Nanobody replacements against a Panagrolaimus TIL domain-containing protein

The target is a small, cysteine-rich TIL domain-containing protein from the nematode Panagrolaimus, and the sequence may represent a single domain. The site spans several loops and short strands. All structures and binding effects here are computational predictions, with no experimental measurements behind them.

Target sequence: MKQLYIATVFLMLVFAAFSDAKCPSNEHLVTRLCCNKSCEVANLPKNKRCKWPCAKVAPQCHCNRTFFRHKNGNCVPKAQC

Starting nanobody: QVQLQESGGGLVQAGGSLRLSCAASGRTSSIFQIGWFRKAPGKEREFVAAIVWISGTIYYADSVKGRFAFSRDNAKNTVYLQMNSLKPEDTAVYYCVARVVSRVYKYSYSYEDYWGQGTQVTVSS

In silico complex, binder last:
């Protein structure tokens, strides 16, 4: 049935649109923002990067472990800061 | 860019009170959090109190809960720290700090801290 095929394709397109909310490479979704992960603090020990109390946030992408937010917007290894 | 202007520091006897002010200017719509940190001689900088701007949630360090009261004036882009029942241990340079957010991709954000010049609070015995 054309109707069933169209509905199935629509559901897959809607699911793909929600999947577009996934984070770029080297990032993962968080709902709590604790540590600063910028290149500016990359040389500090972890406990000194986390000066602010954790706050609830809308889902957002945060750099993975050992990666830091570069001024160009990408999450990069420390050596590339 | 965000600029922070602090005021209200000074010398006070133990048990006294001071009120710190921090006026924010520039790209203030990008402020995610703003608050106070302090640096005492021989100690590392420590968190004192802050607000998450959009939610209005206020956080205090355990060492100041019940003695310090954080407030804001949205119209003036200004935050205040009312410091009551001051102790010699509260002696420090107090910094206003703003955590500024920029969108870098769909759900990815960059955060940067802007620090004021600091204001000295000295509590004598």
């Amino acid at each position: 049935m054309k109707q069933l095929y169209i509905a199935t394709v629509f559901l897959m397109l809607v699911f793909a649109a929600f999947s577009d909310a996934k984070c770029p490479s080297n990032e993962h979704l968080v709902t709590r923002l604790c540590c600063n992960k910028s290149c500016e603090v990359a040389n500090l020990p972890k406990n000194k990067r986390c000066k602010w109390p954790c706050a609830k946030v809308a889902p957002q992408c945060h750099c993975n472990r050992t990666f830091f937010r570069h001024k160009n917007g990408n999450c990069v290894p420390k050596a590339q800061c | 860019q965000v600029q922070l202007q602090e005021s209200g520091g000074g010398l006070v006897q133990a048990g006294g009170s001071l009120r710190l002010s921090c006026a924010a200017s520039g790209r203030t719509s990008s402020i995610f959090q703003i608050g106070w940190f302090r640096k005492a001689p021989g100690k590392e900088r420590e968190f004192v109190a802050a607000i998450v701007w959009i939610s209005g949630t206020i956080y205090y360090a355990d060492s100041v809960k019940g003695r310090f009261a954080f407030s804001r004036d949205n119209a003036k882009n200004t935050v205040y720290l009312q410091m009551n029942s001051l102790k010699p241990e509260d002696t420090a340079v107090y910094y206003c700090v703003a955590r500024v957010v920029s969108r870098v991709y769909k759900y990815s954000y960059s955060y940067e801290d802007y620090w004021g010049q600091g204001t000295q609070v000295t509590v004598s015995s």

In the starting model, the binder's framework and CDR residues gather around target W52 and P53, while CDR3 also reaches target E27, Q60, C61 and R69. Numbering runs sequentially along each chain, without an antibody scheme. Replacements always name binder residues, and each round is made from, and compared with, the running best.

Q: Does predicted binding go up, go down or stay flat with Y105R+S110N?

A: Up. At binder position 105 in CDR3, tyrosine rests against target P24, whereas arginine forms a salt bridge with target E27 and hydrogen bonds to N74 and the G73 backbone. These plausibly outweigh the nearby positive charge of target R69. Binder N110 makes only glancing contact, and binder R99 gains hydrogen bonds to target C34 and N36. Both replacements are carried forward.

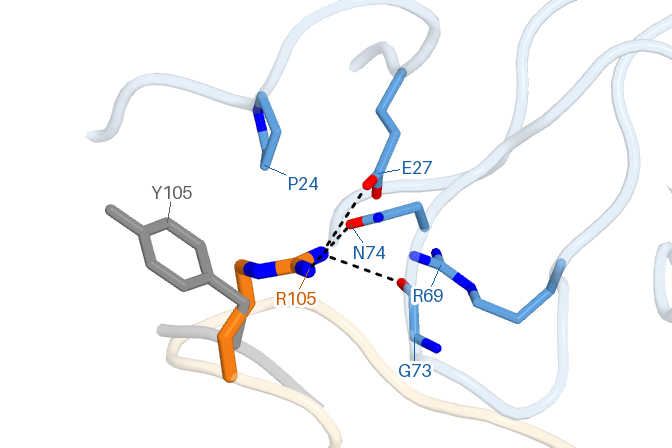
Y105R near target E27, G73 and N74, with the old side chain gray, the new one orange and target residues blue. In every panel, a dashed line is a polar contact in that particular model; some don't hold up in repeat predictions, and the text doesn't count them.

Q: What impact does V97Y+R105W have on predicted binding strength?

A: It decreases sharply, and the complex cannot be placed reliably. Binder V97, at the base of CDR3, lies against target W52, where tyrosine may be too bulky. Tryptophan at 105 cannot supply the salt bridge to target E27. Either could be responsible, and neither is kept.

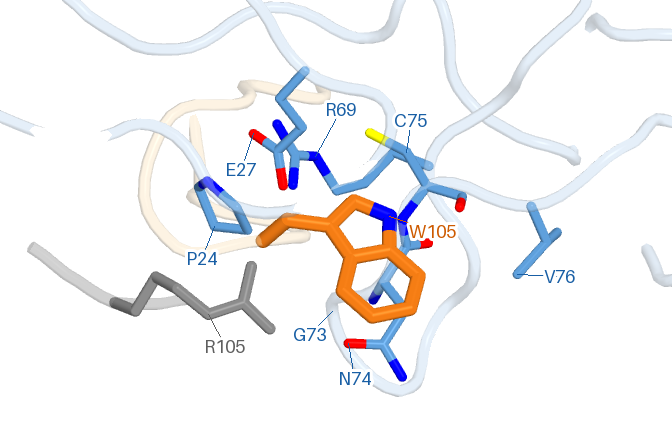
R105W near target E27, R69 and G73, with the variant laid onto the earlier design's pose.

Q: Should R99P+Y107L be expected to bind worse than the running best?

A: Yes, much worse. Proline at 99 in CDR3 still touches target W52 but loses arginine's contacts with L33, C34 and N36, and it may constrain the loop. Binder L107 keeps the backbone hydrogen bond to target C61 and adds contact with A21, which does not rescue the pair.

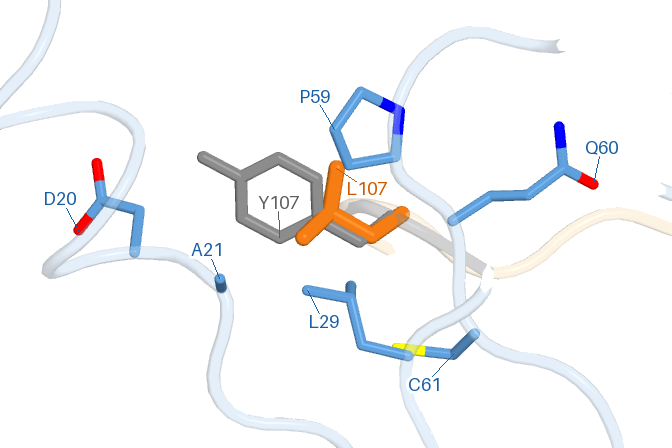
Y107L near target A21, Q60 and C61.

Q: Does V97N+Y107R+Y109L favor or disfavor binding in the model?

A: It strongly disfavors binding, leaving no dependable pose. Asparagine puts a polar group where binder V97 meets the ring of target W52. CDR3 also loses two aromatic side chains, Y107 beside target C61 and Y109 against target Q60. Their separate effects cannot be told apart.

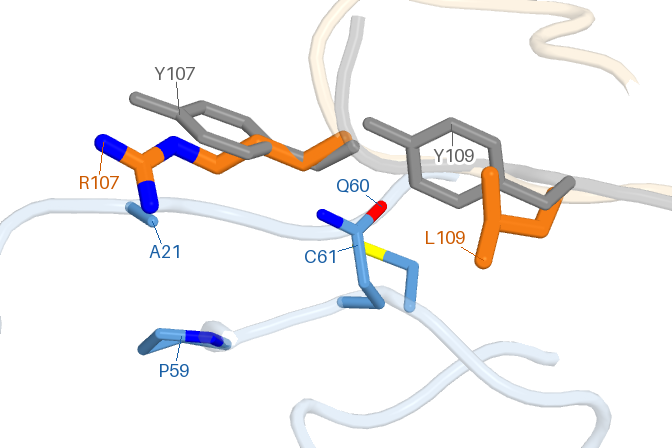
Y107R+Y109L near target P59, Q60 and C61.

Q: Does Y59M+Y111F+E112N weaken the predicted interaction?

A: Yes, it weakens it. Binder M59 in CDR2 covers target P53 as tyrosine does. In CDR3, F111 keeps contact with target L33 and gains a backbone hydrogen bond to N36, but lacks the hydroxyl to bond with Q60. Binder N112 removes a negative charge near target E40, along with most of that contact, and binder R99 lets go of target N36. The lost side-chain bonds may outweigh the charge relief.

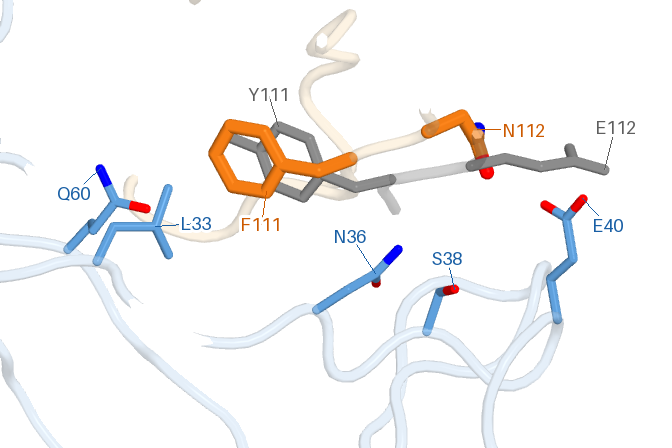
Y111F+E112N near target L33, N36, E40 and Q60.

Q: Is predicted binding preserved, improved or reduced following R105W+S108T?

A: Greatly reduced. Binder W105 retains contact with target G73 but none of arginine's polar bonds, and T108 loses serine's hydrogen bond to target E27. CDR3 thus gives up both links to that acid, and binder V104 and Y109 lose their hold on target R69. This end of the loop appears to loosen.

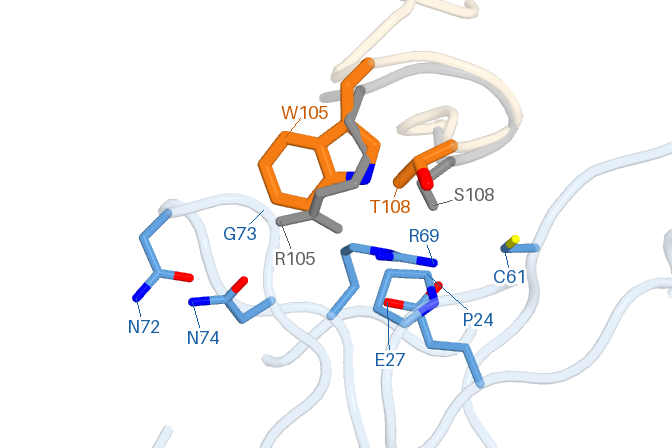
R105W+S108T near target E27, R69 and G73.

Q: With V52D+Y107T, is predicted binding up, down or flat?

A: Down, by a wide margin. Aspartate at binder position 52 in CDR2 moves closer than valine to target A55, whose methyl group cannot satisfy a charge. Binder T107 keeps the backbone bond to target C61. Binder Q33 gains contacts while R99 loses some, so the contacts give no clear cause.

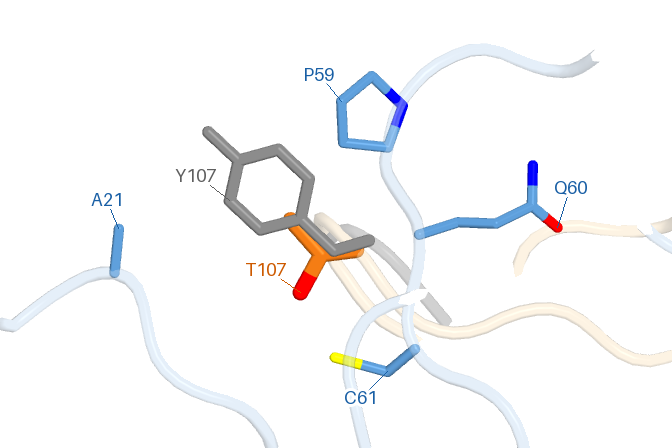
Y107T near target P59, Q60 and C61.

Q: How does Q33R+R99L+S108G affect modelled binding strength?

A: It increases. Binder R33 in CDR1 stays against target W52 and adds a hydrogen bond to the P53 backbone. Binder L99 offers W52 a nonpolar surface, giving up arginine's other contacts, while G108 drops the hydrogen bond to target E27.

Binder Y109 loses its backbone bond to target R69, but binder N110 now bonds to target S38, and the backbone of binder Y111 to target N36 and S38. Glycine's flexibility may let CDR3 settle differently, though no replacement is tested alone. All three are carried forward.

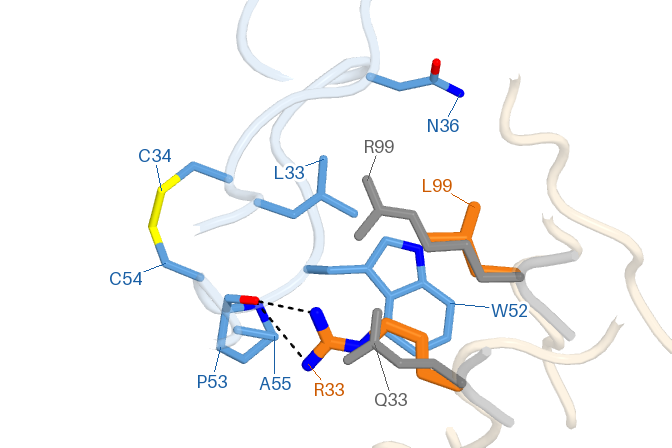
R99L+Q33R near target L33, W52 and P53.

Q: Is R33K+Y59H expected to bind worse than the running best?

A: No, about the same. Binder K33 reproduces arginine's contact with target W52 and its bond to the P53 backbone, and binder H59 takes over tyrosine's place against P53. Similar chemistry seems to do the same job. The running best stays unchanged.

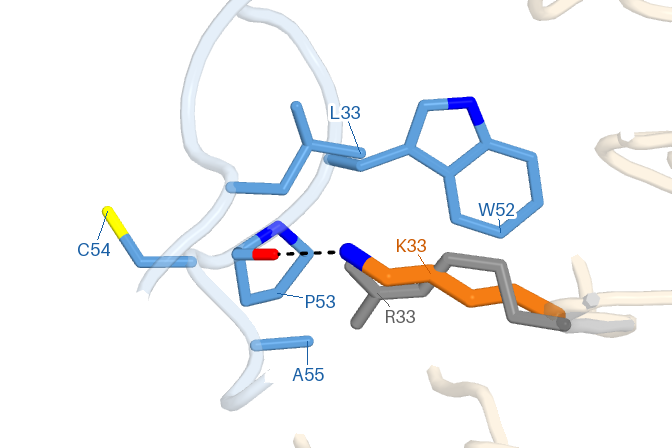
R33K near target W52 and P53.

Q: Is predicted binding favored or disfavored by V104L+N110G?

A: Heavily disfavored, and the binder's placement becomes uncertain. Binder V104 in CDR3 sits against target R69 and G73, where a longer leucine may not fit. Glycine at 110 removes the side chain that bonds to target S38 and touches R69. Both explanations are tentative.

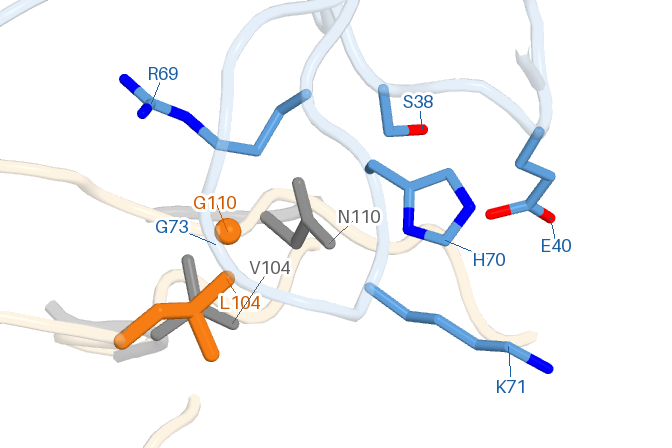
V104L+N110G near target S38, R69 and G73.

Q: Does the modelled interaction weaken with V97L+Y109R?

A: Yes. Binder L97 reaches target K51 as well as W52, while R109 trades tyrosine's packing against target Q60 for a backbone bond to R69. Binder V104 comes away from target R69 and G73, and binder F32 from target A55. The new side chains may gain local contacts at the expense of the wider fit.

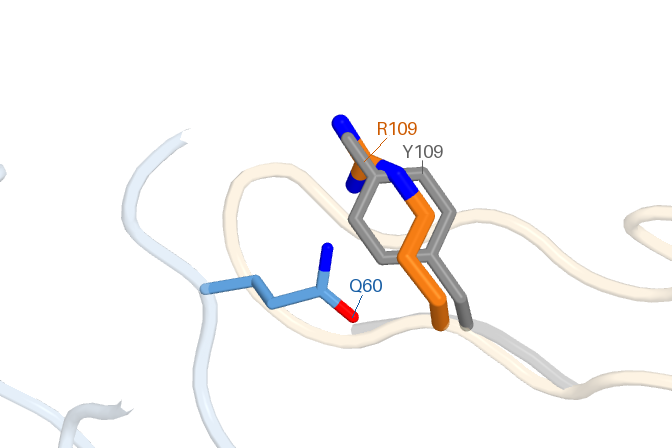
Y109R beside target Q60.

Q: Does V52T+E112Y preserve, improve or reduce predicted binding?

A: It improves it. Binder T52 only grazes target A55, as valine does. At 112, a glutamate that scarcely reaches target N36 gives way to a tyrosine lying against target E40, and binder N110 closes up against target S38. A neutral ring plausibly suits this acidic neighbor better, although its effect is not isolated. Both replacements are carried forward.

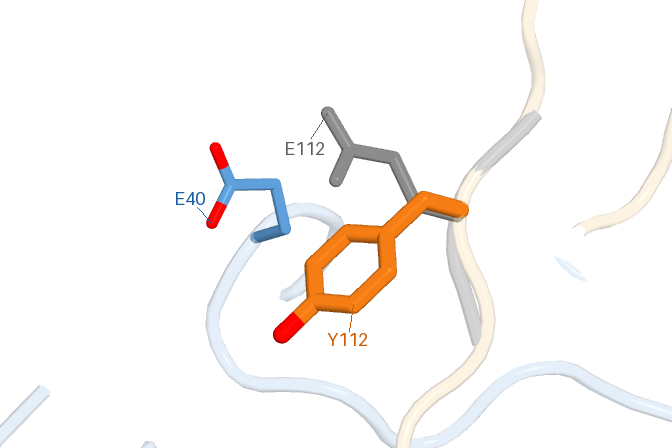
E112Y beside target E40.

Q: Up, down or flat: where does L99I+Y112F take predicted binding?

A: Far down. Binder I99 still contacts target W52 and F112 still contacts target E40, but binder D113 loses its hydrogen bond to W52. Isoleucine's branching near the backbone or the missing tyrosine hydroxyl could matter, yet the contacts hardly explain so large a fall.

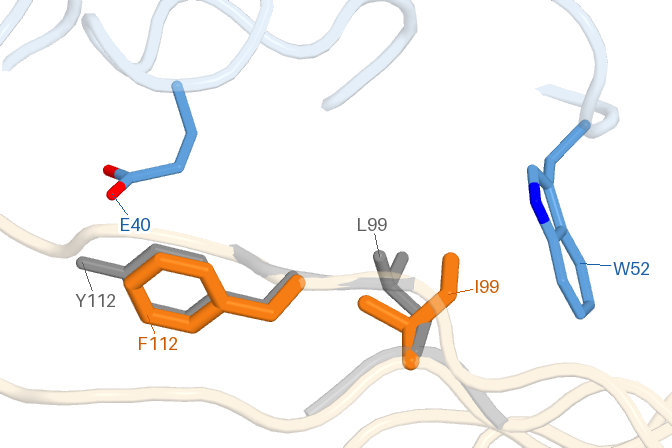
Y112F+L99I near target E40 and W52.

Q: What does Y109L+N110W do to predicted binding strength?

A: It decreases steeply, with no trustworthy pose to inspect. Leucine removes the binder ring that lies against target Q60, and tryptophan puts a large ring where binder N110 fits between target S38 and R69. Crowding and a lost hydrogen bond are plausible causes.

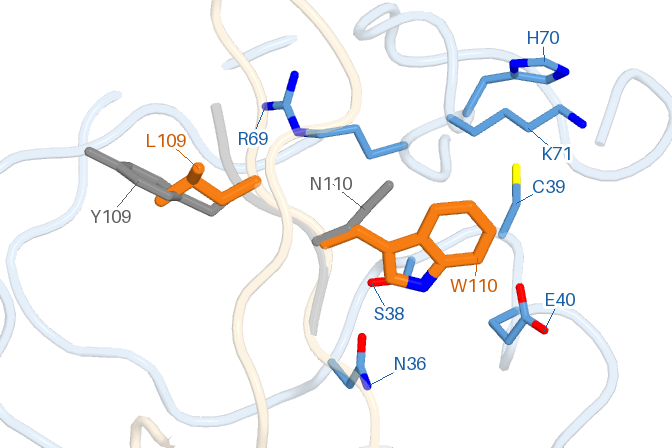
N110W+Y109L near target S38, E40 and R69, with the variant laid onto the earlier design's pose.

Q: Would V104S+Y111R be predicted to bind worse than the running best?

A: Yes, far worse, and the model cannot settle on an arrangement. Serine offers less nonpolar surface than binder V104 to target R69 and G73. Binder Y111 combines packing against target L33 with a hydrogen bond to Q60, a double role that a flexible, charged arginine may struggle to fill.

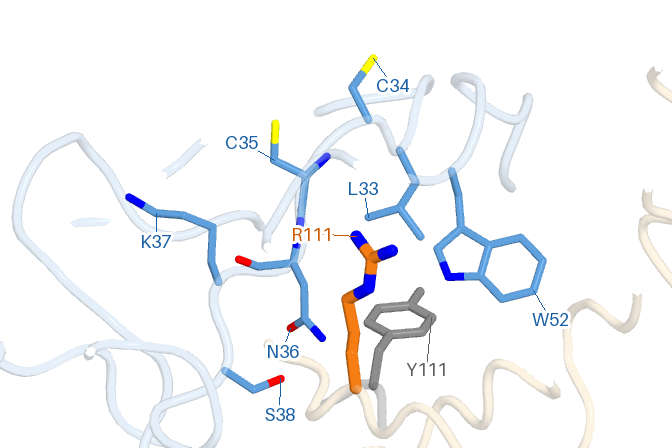
Y111R near target L33, N36 and S38, with the variant laid onto the earlier design's pose.

Q: Does the model suggest that F32E+Y109R favors or disfavors binding?

A: It disfavors binding markedly. Binder F32 in CDR1 covers the hydrophobic patch of target L33, A55 and V57, whereas glutamate only brushes V57. Binder R109 keeps contact with target Q60 this time. New contacts elsewhere, including a salt bridge from binder E44 to target K48, do not compensate. Uncovering the patch is a likely cost, though arginine may contribute.

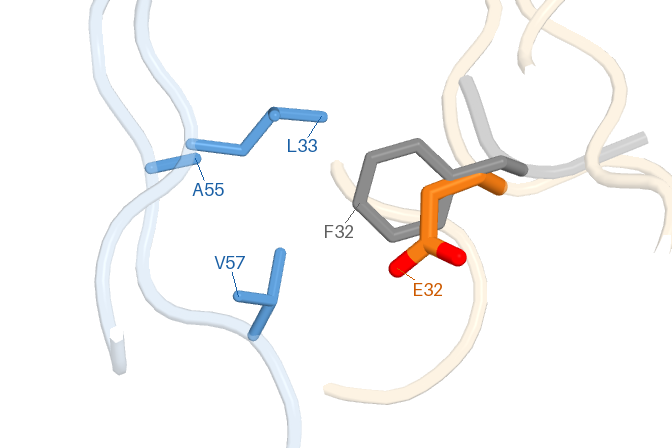
F32E near target L33, A55 and V57.

Q: Is the predicted interaction weakened by L99H+Y111I?

A: Yes, severely. Binder H99 touches target L33 as well as W52. Binder I111 keeps contact with L33 and the backbone bond to target N36, but loses the bonds to S38 and Q60. Binder N110 also loses its bond to S38, and V104 and R105 shed packing contacts, suggesting a disturbance along CDR3.

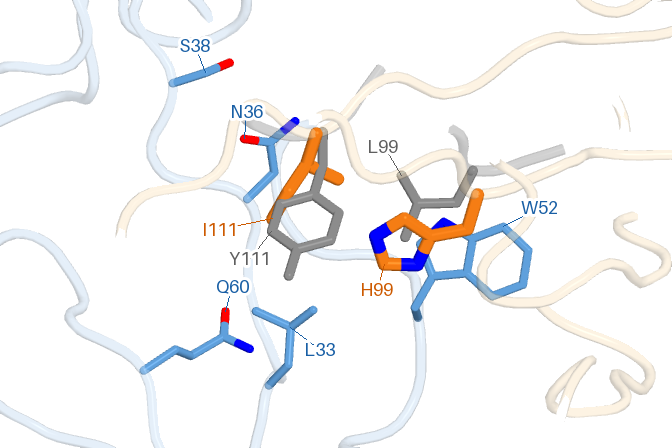
Y111I+L99H near target L33, S38, W52 and Q60.

Q: Following R105Y+N110S, is modelled binding preserved, improved or reduced?

A: Substantially reduced. This restores the starting residues at both positions. Binder Y105 touches target P24 and hydrogen bonds to E27, but the salt bridge is gone. The shorter S110 loses the bond to target S38 and hardly reaches R69. The pair adopted in the first round thus still matters in its new surroundings.

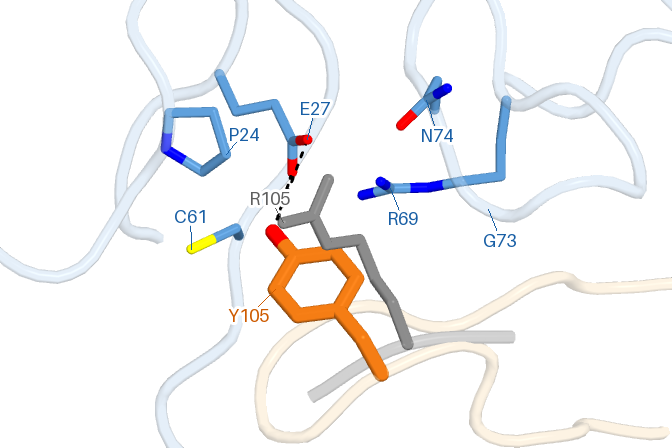
R105Y near target P24, E27 and G73.

Q: Does V97E+D113L send predicted binding up, send it down or leave it flat?

A: Down sharply, without a reliable pose. Glutamate brings a charge to the spot where binder V97 meets target W52. Leucine can make neither the salt bridge to target K51 nor the hydrogen bond to W52 that binder D113 provides from CDR3. Both changes seem poorly matched to their neighbors.

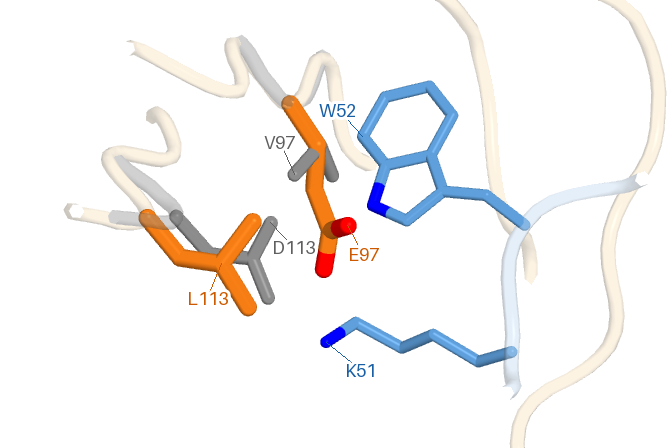
D113L+V97E near target K51 and W52, with the variant laid onto the earlier design's pose.

The best design overall comes from round 12 and carries Q33R+V52T+R99L+Y105R+S108G+S110N+E112Y. It is predicted to bind far better than the start, with a confidently modelled interface.

Final nanobody: QVQLQESGGGLVQAGGSLRLSCAASGRTSSIFRIGWFRKAPGKEREFVAAITWISGTIYYADSVKGRFAFSRDNAKNTVYLQMNSLKPEDTAVYYCVALVVSRVRKYGYNYYDYWGQGTQVTVSS

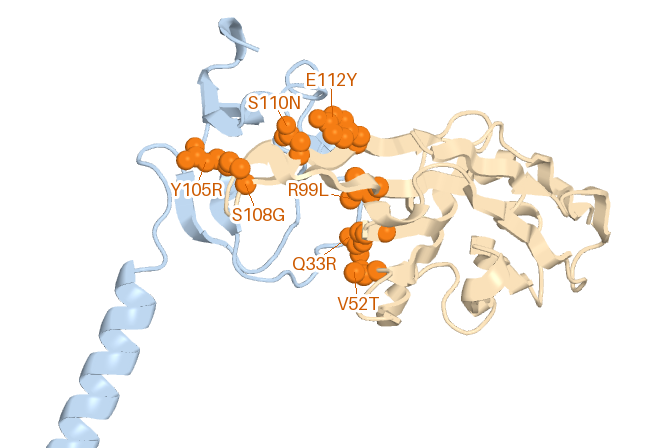
The whole final complex, with the target pale blue, the binder pale orange and side chains that differ from the start as orange spheres.

Because replacements are always tested together, preferences at single positions are inferences. The predictions favor enclosing target W52 with binder F37, A50, V97 and L99, with D113 bonding to it and pairing with target K51. Arginine or lysine at binder position 33 reaches the target P53 backbone, while binder F47 and tyrosine or histidine at 59 cover that proline. Binder F32 suits the hydrophobic patch of target L33, A55 and V57.

Along CDR3, the predictions favor valine at 104 against target R69 and G73, a positive arginine at 105 for target E27, and asparagine at 110 for target S38, with glycine accommodated at 108. They favor tyrosines at 107, 109, 111 and 112, beside target C61, Q60, L33 and E40 respectively, with Y111 also bonding to Q60.

The predictions argue against larger or polar residues at binder position 97, a negative charge at 32, a neutral ring at 105 and removing the acid at 113. Even conservative changes around L99 and the CDR3 tyrosines warrant caution, since a variant can keep most of its contacts and still be predicted to bind much worse.